# Tuning an antibody Fv against ER membrane protein complex subunit 2

The target is ER membrane protein complex subunit 2 from Schizophora, possibly just one domain of it.

Target sequence: MCALYFRKWREDNERRSNDVINLWEAVFEDKVIKTGNEKNLILEQVIVAALDTARLDIAEKCIKQLSSEFPGSLRVMKFKAMQLETMERYNDAVEVLDAIIAKNENNAAPRRRKVVILLARGRRIEAIKELNEYLKKFMSDQKAWIEL

Starting Fv, numbered sequentially along each chain: VH: DVQLQESGPSLVKPSQTLSLTCSVTGDSVTSQSWSWIRKFPGNRLEYMGYVLSSGSTYYNPSLKSRISITRDTSKNQYYLDLNSVTTEDTATYYCANIFNGYWGQGTLVTVSA VL: DIVLTQSPATLSVTPGNSVSLSCRASQSFSGFLHWYQQKSHESPRLLIKYVDTLVSGIPSRFSGSGSGTDFTLSINSVETEDFGMYFCQQRFQEPLTFGGGTKLEIK

This is the structural model for those sequences.
């Protein structure tokens, strides 16, 4: 029953971070292992919602559970970097993002996140340098051009 | 280019407060998170806590309310205060930024009557 | 807390031989396992980050591997400057924790 709400929100591209967290806490946290094929999708959805709502306690539990399933996952490393950013540990988040980039140079998401962090810290020259490196690899991304 | 240097007393009596200073050069104390780590006799390392760019802190629950980490932006320093020390707090204390690999040289603090 | 158990506690080796140092975690975690070297009277020095990424300036004879709960630091052809303490560290979960260390000494 409750898994259908998570699926519907995912399929409709509706974040609904507060609703996701409320449903997770109320009835679903203890039952996520029973969802089979969707367990990891729901965990990732909850991680994003928890970070959006500054619920670091929920995010940490879900990241820990996801990492036990996927040791060495670059995707789990990405969620950890997002957690560090939410904790205002910006240099630490950038260091993790750089490690992700070093392991897979073709992944666009960590490069975009790095630019966002640099801009938020007022490091405009460094952000432009990083965005130019991003554009060398991903020239078709109009969103990045707008930020430049 | 970032350098960290611990300073403070090498001997503290039980029940007193252990107070240490970390002097930061090559970066602003407000631009990163800065940590305290200690190494006990017998080579056990313990992560004590950190202070963020914002001034917010994290403390290892094992230290509970005994620990305080603060900073002084005008001196580019951050500090460790550890209250109500016992002989079990004898250790080498390091200031550090672990994720970026910056460590001070360490200072031995002995807690003894 | 995530407990890291290192073995052996002491490892004696003749220079030129290869060794492996073990770090076992009390729970599985993804990719946030790091290795430090600490020589007498020095601060810890980061060798390997994220299980298997060699830190810039560290000799290529050092390597890391592992997943889940079992991690290994390997030193191919040990040199005399490699003797000292080795610690694993997890950065996955607060509080950050270290292993108890392995002392690498001359045989």
């Amino acid at each position: 029953m409750c898994a259908l709400y998570f699926r519907k929100w995912r399929e409709d591209n509706e974040r609904r971070s507060n609703d996701v967290i409320n449903l997770w806490e109320a009835v679903f946290e203890d039952k996520v292992i029973k969802t089979g094929n969707e367990k990891n999708l729901i965990l990732e959805q909850v991680i994003v919602a928890a970070l959006d709502t500054a619920r670091l306690d929920i995010a940490e539990k879900c990241i820990k559970q996801l990492s036990s399933e996927f040791p060495g996952s670059l995707r789990v490393m990405k969620f950890k970097a997002m957690q560090l950013e939410t904790m205002e540990r910006y240099n630490d988040a950038v260091e993790v993002l750089d490690a992700i980039i070093a392991k897979n140079e073709n992944n666009a998401a960590p490069r975009r996140r790095k630019v966002v962090i640099l801009l938020a810290r007022g490091r405009r020259i460094e952000a432009i340098k990083e965005l130019n490196e991003y554009l060398k690899k991903f020239m078709s991304d109009q969103k990045a051009w707008i930020e430049l | 280019d970032v350098q960290l240097q611990e300073s403070g007393p090498s001997l503290v009596k039980p029940s007193q407060t252990l107070s240490l200073t970390c002097s930061v050069t090559g970066d602003s104390v407000t631009s990163q998170s800065w940590s305290w780590i200690r190494k006990f006799p017998g080579n056990r390392l313990e992560y004590m806590g950190y202070v963020l760019s914002s001034g917010s802190t994290y403390y290892n629950p094992s230290l509970k309310s005994r620990i305080s980490i603060t900073r002084d932006t005008s001196k580019n320093q951050y500090y460790l205060d550890l209250n109500s020390v016992t002989t079990e707090d004898t250790a080498t204390y390091y200031c550090a930024n672990i994720f970026n690999g910056y460590w001070g040289q360490g200072t031995l603090v002995t807690v003894s009557a | 807390d995530i407990v890291l158990t290192q073995s052996p506690a002491t490892l004696s080796v003749t220079p030129g031989n290869s060794v492996s140092l073990s770090c076992r975690a009390s729970q599985s975690f993804s990719g946030f396992l790091h290795w430090y070297q600490q020589k007498s009277h020095e601060s810890p020095r980061l060798l390997i980050k994220y299980v298997d990424t060699l830190v810039s300036g560290i000799p290529s004879r050092f390597s890391g591997s592992g997943s889940g709960t079992d991690f290994t630091l390997s030193i191919n052809s040990v040199e005399t400057e490699d003797f000292g303490m080795y610690f694993c560290q997890q950065r996955f979960q607060e509080p950050l924790t270290f292993g108890g260390g392995t002392k690498l000494e001359i045989k």

Nothing here has been tested at the bench: every structure and every effect on binding is a model's prediction.

## The heavy chain beside target R89 and D92

Round 1. VH L52, in CDR-H2, packs against target R89. What does VH L52F do?

Prediction: The mutant ranks far worse, and the starting design stays the parent sequence. The model cannot place it with confidence. A rigid ring may not fit where the smaller leucine does.

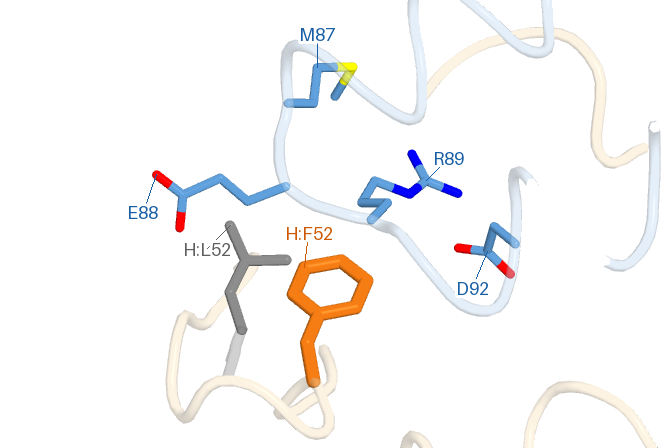
VH L52F near target E88, R89 and D92, with the old side chain in gray, the new one in orange and target residues in blue. Each close-up shows one of several predicted models, with close polar atoms joined by dashes; the discussion ignores those that don't recur across predictions.

Round 2. VH Y50, in the same loop, also rests on target R89. How does VH Y50S fare?

Prediction: It is disfavored by the calculation and dropped, with no reliable pose. Aromatic rings make good partners for arginine, and serine probably leaves R89 without that support.

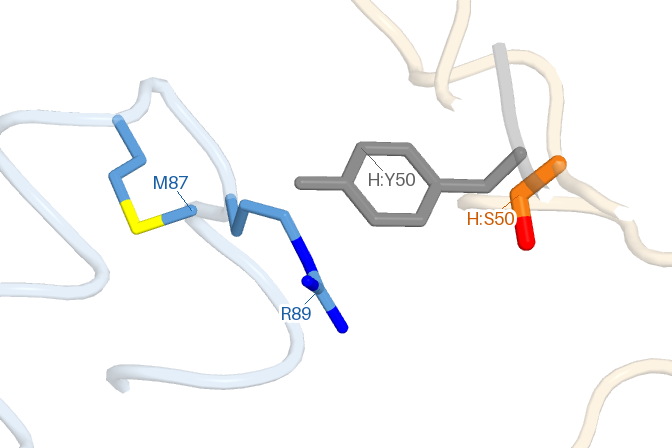
VH Y50S beside target M87 and R89.

Round 3. VH S33, in CDR-H1, hydrogen-bonds to target D92. What follows from VH S33Y?

Prediction: The mutation is predicted to be harmless, but no improvement, so serine stays. Tyrosine keeps the hydrogen bond and adds packing on D92. Losses elsewhere, including contacts from VH S31 and Q32 to target N91, may cancel the gain.

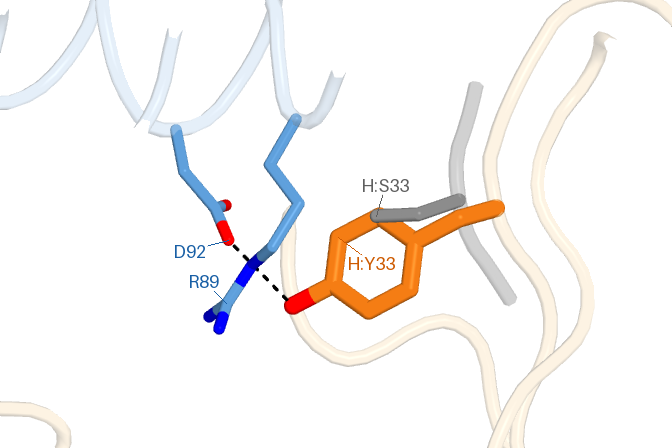
VH S33Y with target R89 and D92.

## CDR-L1 and CDR-L2

Round 4. VL S30, in CDR-L1, touches target S67 and V76 and hydrogen-bonds to the backbone of G72 and S73. Does VL S30N change the ranking?

Prediction: It ranks about the same and is not adopted. Asparagine preserves the bonds to that target loop, packs on G72 and V76, and bonds to S67 through its own backbone. Either small polar residue seems able to do the job.

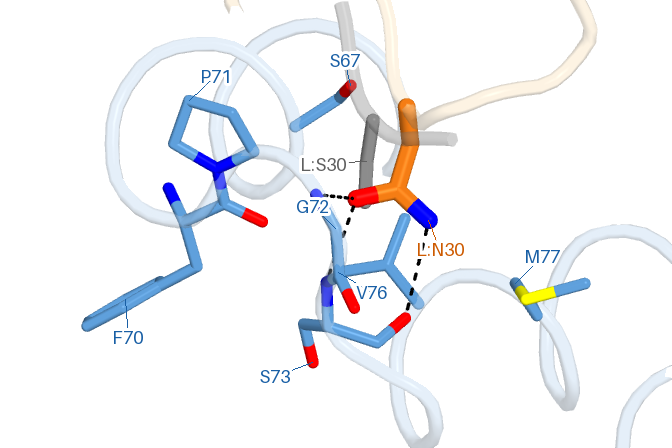
VL S30N among target S67, G72, S73 and V76.

Round 5. VL T53, in CDR-L2, only grazes target K103. What is the effect of VL T53I?

Prediction: This design is expected to be a much stronger binder and becomes the parent sequence. Isoleucine packs against target A99 and K103. Lysine has a long hydrocarbon stem beneath its charge, which together with alanine likely suits a nonpolar partner better than threonine's hydroxyl. Elsewhere, VL Q93 gains packing on target K64, while VL S30 loses its packing on S67.

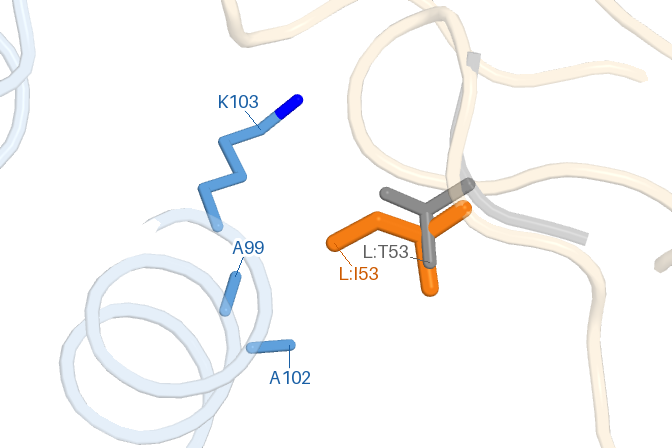
VL T53I next to target A99, A102 and K103.

Round 6. VL S28, in CDR-L1, lies against target S68. Where does VL S28Y rank?

Prediction: It comes out about level with the parent sequence, which stands. The ring extends the contact to target P71, but VH S54, VL S30 and VL F92 each give up an interaction, perhaps offsetting the added surface.

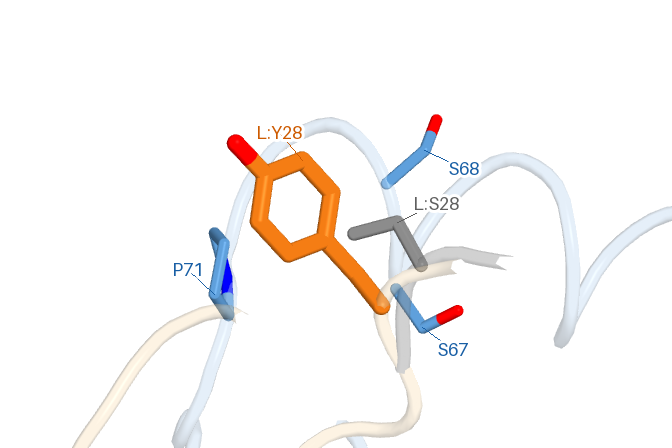
VL S28Y by target S67, S68 and P71.

## VL F32 and the heavy-chain loops

Round 7. VH S54, in CDR-H2, hydrogen-bonds to target E88, while VL F32, in CDR-L1, sits against target M77, K80 and V96. What happens with VH S54E + VL F32W?

Prediction: The pair is predicted to be severely damaging and is discarded. No dependable pose emerges. Glutamate could repel E88, and tryptophan could crowd the phenylalanine's site, but this round cannot separate the two.

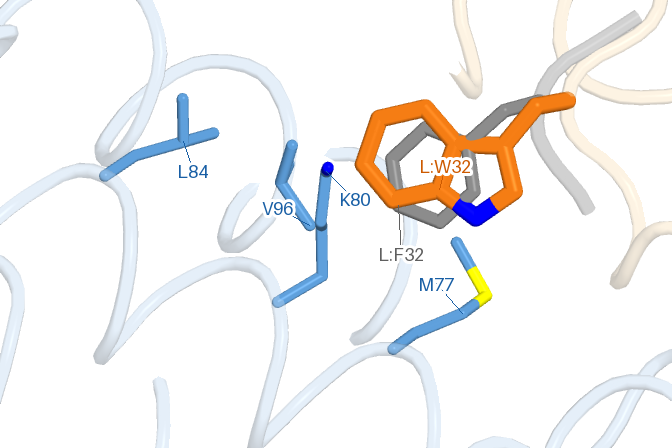
VL F32W with target M77, K80, L84 and V96.

Round 8. VH F99, in CDR-H3, packs on target D92 and E95, and VL F32 on target M77, K80 and V96. How about VH F99R + VL F32Q?

Prediction: The calculation strongly disfavors the combination, and both phenylalanines stay. The binder's placement is again uncertain. Arginine might seem a match for those acidic residues, but both mutations trade a ring for a flexible polar side chain, and either could be responsible.

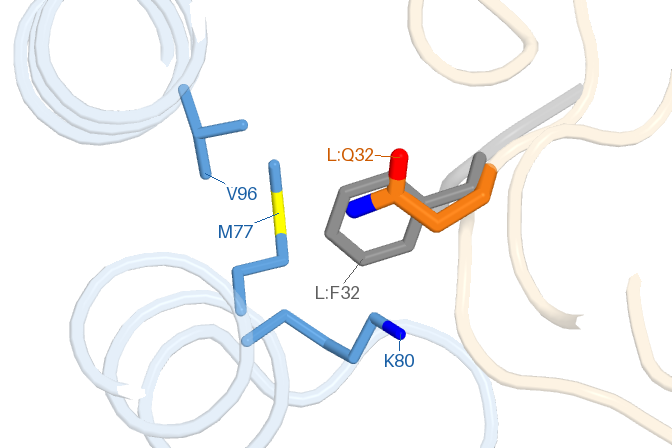
VL F32Q, laid onto the parent sequence's pose, near target M77, K80 and V96.

Round 9. What does VL F32T do by itself to the contact with target M77, K80 and V96?

Prediction: It ranks far worse and is set aside. Threonine makes no lasting contact with the target. VL S30 also loses its bond to target G72, and VL F92 its packing on K80. This single mutation suggests that position 32 needs phenylalanine's reach and nonpolar surface, consistent with rounds 7 and 8.

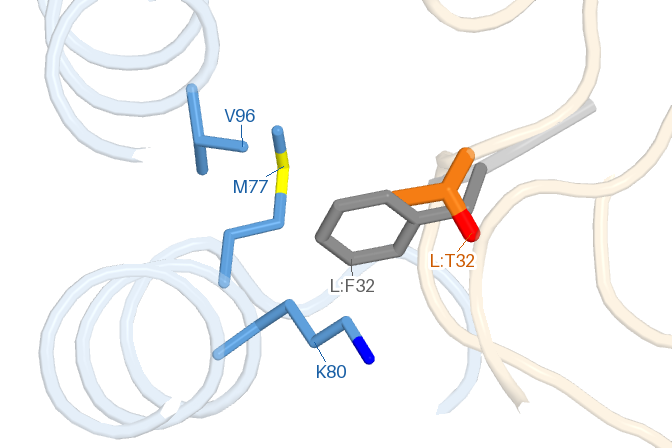
VL F32T facing target M77, K80 and V96.

## CDR-H2 and the light chain around target K80 and E95

Round 10. VH Y50 rests on target R89. VL F92, in CDR-L3, covers target I63, K64, S67 and K80, and its backbone hydrogen-bonds to K80. What comes of VH Y50H + VL F92V?

Prediction: A much weaker binder is expected, so the parent sequence holds. The model settles on no trustworthy pose. Both side chains shrink and could lose packing, though their separate effects are unknown.

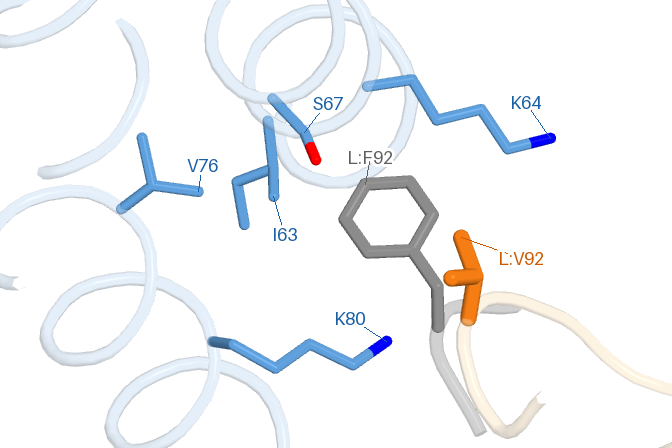
VL F92V near target I63, K64, S67 and K80.

Round 11. VH S54 hydrogen-bonds to target E88, and the framework residue VL K49 forms a salt bridge with target E95. What does VH S54V + VL K49V bring?

Prediction: The pair is predicted to be harmful and is not kept. VH V54 packs on E88 without the hydrogen bond, and VL V49 has no stable target contact. VL R91 picks up a salt bridge to E95, and VL S30 regains S67. Losing the lysine is a plausible cost, but it is not tested alone.

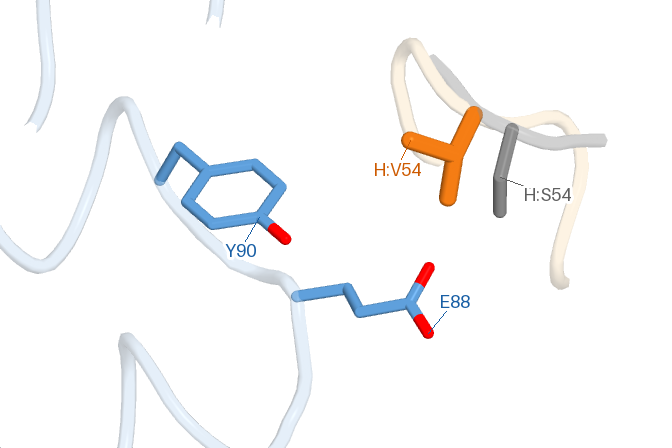
VH S54V beside target E88 and Y90.

Round 12. With VH S54 bonded to target E88 and VL F92 spread over target I63, K64, S67 and K80, how does VH S54I + VL F92L compare?

Prediction: The combination is predicted to be tolerated, without displacing the parent sequence. Isoleucine hardly reaches E88, and leucine retains only the backbone bond to K80. New contacts may compensate: VH F99 with target V96, VH N100 with D92, and VL Q27 with K64. Neither the serine's hydrogen bond nor this ring appears indispensable.

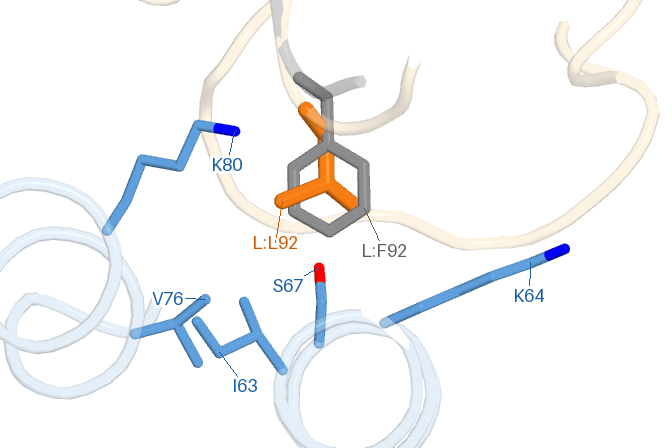
VL F92L with target I63, K64, S67 and K80.

## The light chain around target M77 and K103

Round 13. VL Y50, in CDR-L2, packs on target M77, E95, V96 and A99, with a hydrogen bond from its backbone to K103. What is the result of VL Y50W?

Prediction: It ranks worse, and tyrosine stays. Tryptophan keeps all those contacts, so they do not explain the drop. Farther away, VL S28, S30 and Q93 lose interactions with target S68, G72 and K64, respectively. The larger ring may shift how the light chain sits.

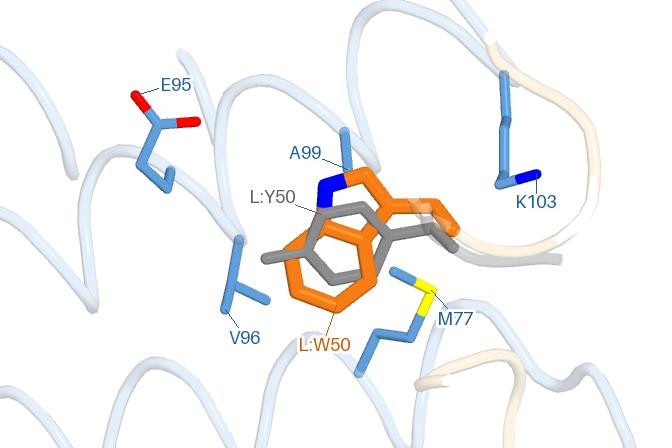
VL Y50W against target M77, E95, V96, A99 and K103.

Round 14. VL G31, in CDR-L1, makes only glancing contact with target M77. What does the model make of VL G31L?

Prediction: The mutation is favored by the calculation and joins T53I in the parent sequence. Leucine packs on target G72, M77 and K103. It probably fills space that glycine leaves empty, burying enough nonpolar surface to outweigh the lost bond from VL S30 to the G72 backbone.

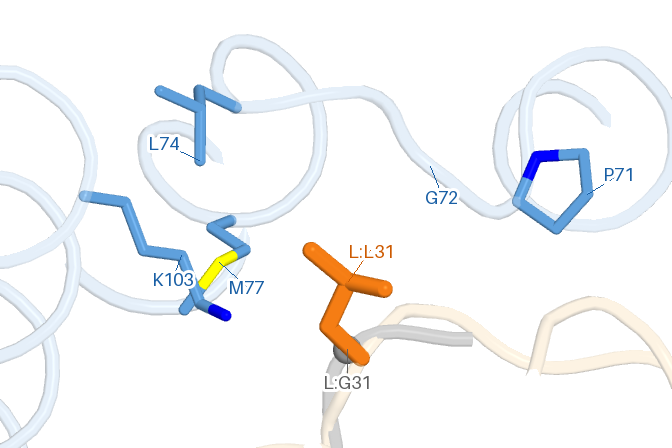
VL G31L among target G72, L74, M77 and K103.

Round 15. VL Y50 still packs on target M77, E95, V96 and A99 and bonds through its backbone to K103. It now also hydrogen-bonds to E95. How does VL Y50V do?

Prediction: It is predicted to be very damaging and is left behind, with no pose the model trusts. Valine has neither tyrosine's reach nor its hydroxyl. Since tryptophan also ranks worse, the site seems to prefer tyrosine's particular size and shape.

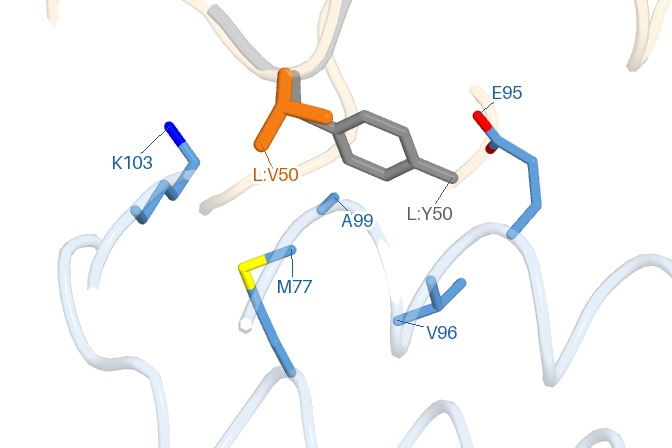
VL Y50V, overlaid on the parent sequence's pose, with target M77, E95, V96, A99 and K103.

## CDR-H1, CDR-L1 and CDR-H2

Round 16. VH S31, in CDR-H1, hydrogen-bonds through its backbone to target N91. VL S30 now only brushes target S67, P71, S73, V76 and M77. What is the outcome of VH S31D + VL S30N?

Prediction: The pair is predicted to be advantageous, and both mutations enter the parent sequence. VH D31 forms salt bridges with target R121 and R123, packs on Y90 and bonds backbone to backbone with N91. VL N30 hydrogen-bonds to the backbone of target P71 and S73 and packs on V76. Elsewhere, VH L52 gains contact with target E88, and VH F99 with V96.

Pairing an acid with arginines is an appealing explanation, given that S30N makes little difference in round 4. But that round lacks the neighboring VL L31, so the credit cannot go to either mutation alone.

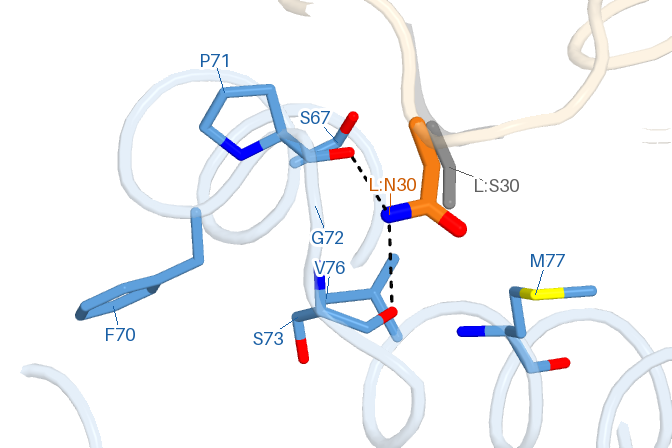
VL S30N with target S67, P71, S73, V76 and M77.

Round 17. VH S53, in CDR-H2, has no persistent contact with the target. What does VH S53D do?

Prediction: The ranking is essentially unchanged, and serine stays. Aspartate finds no steady partner either, which likely explains the result, although VH T30 gains a backbone hydrogen bond to target N91.

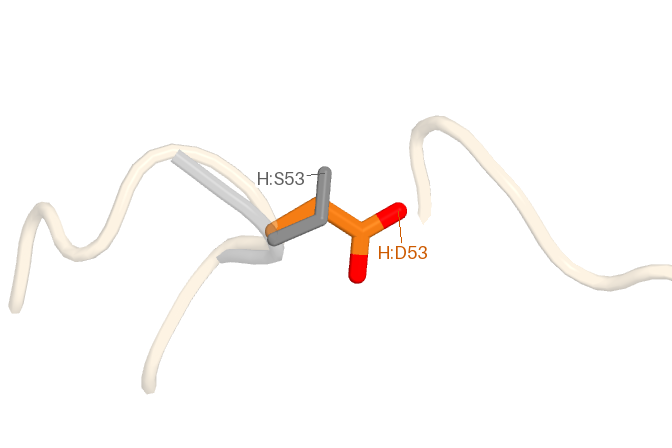
VH S53D, with no target residue close enough to be drawn.

## What this target wants from a binder

The best design is the parent sequence from round 16, carrying VH S31D + VL S30N + VL G31L + VL T53I. It ranks far better than the starting Fv, and its interface is predicted with confidence.

Final sequences: VH: DVQLQESGPSLVKPSQTLSLTCSVTGDSVTDQSWSWIRKFPGNRLEYMGYVLSSGSTYYNPSLKSRISITRDTSKNQYYLDLNSVTTEDTATYYCANIFNGYWGQGTLVTVSA VL: DIVLTQSPATLSVTPGNSVSLSCRASQSFNLFLHWYQQKSHESPRLLIKYVDILVSGIPSRFSGSGSGTDFTLSINSVETEDFGMYFCQQRFQEPLTFGGGTKLEIK

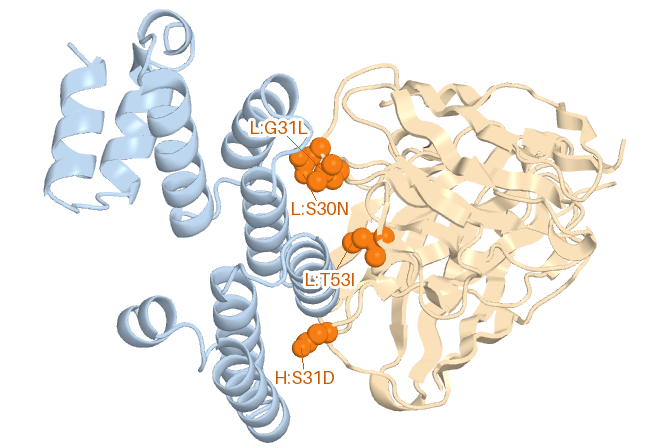
The whole final complex, with the target in pale blue, the binder in pale orange and side chains that differ from the start as orange spheres.

The predictions favor nonpolar cover over target M77, V96, A99 and the stems of K80 and K103. Phenylalanine at VL 32 and tyrosine at VL 50 form the center of this contact. Leucine at VL 31 and isoleucine at VL 53 extend it, each improving a position that starts out scarcely engaged. On the heavy chain, the model prefers tyrosine at 50 and leucine at 52 against target R89.

Around that packing, the favored design matches charges: VH D31 with target R121 and R123, VL K49 with E95, VL D52 with K103, and VL E94 with R89. None of these pairings is tested in isolation. A small polar residue at VL 30 suits the backbone of the target's P71–S73 loop. VH F99 packs on target D92 and V96, and VL F92 on the helix bearing I63, K64 and S67, although leucine at VL 92 is tolerated alongside VH S54I.

The calculations argue against putting small side chains at VL 32, VL 50 or VH 50, and against enlarging VL Y50 or VH L52. Extra rings at VH 33 and VL 28, or a charge at VH 53, bring no predicted gain. Added bulk is favored where it reaches nonpolar target surface while leaving the central packing intact.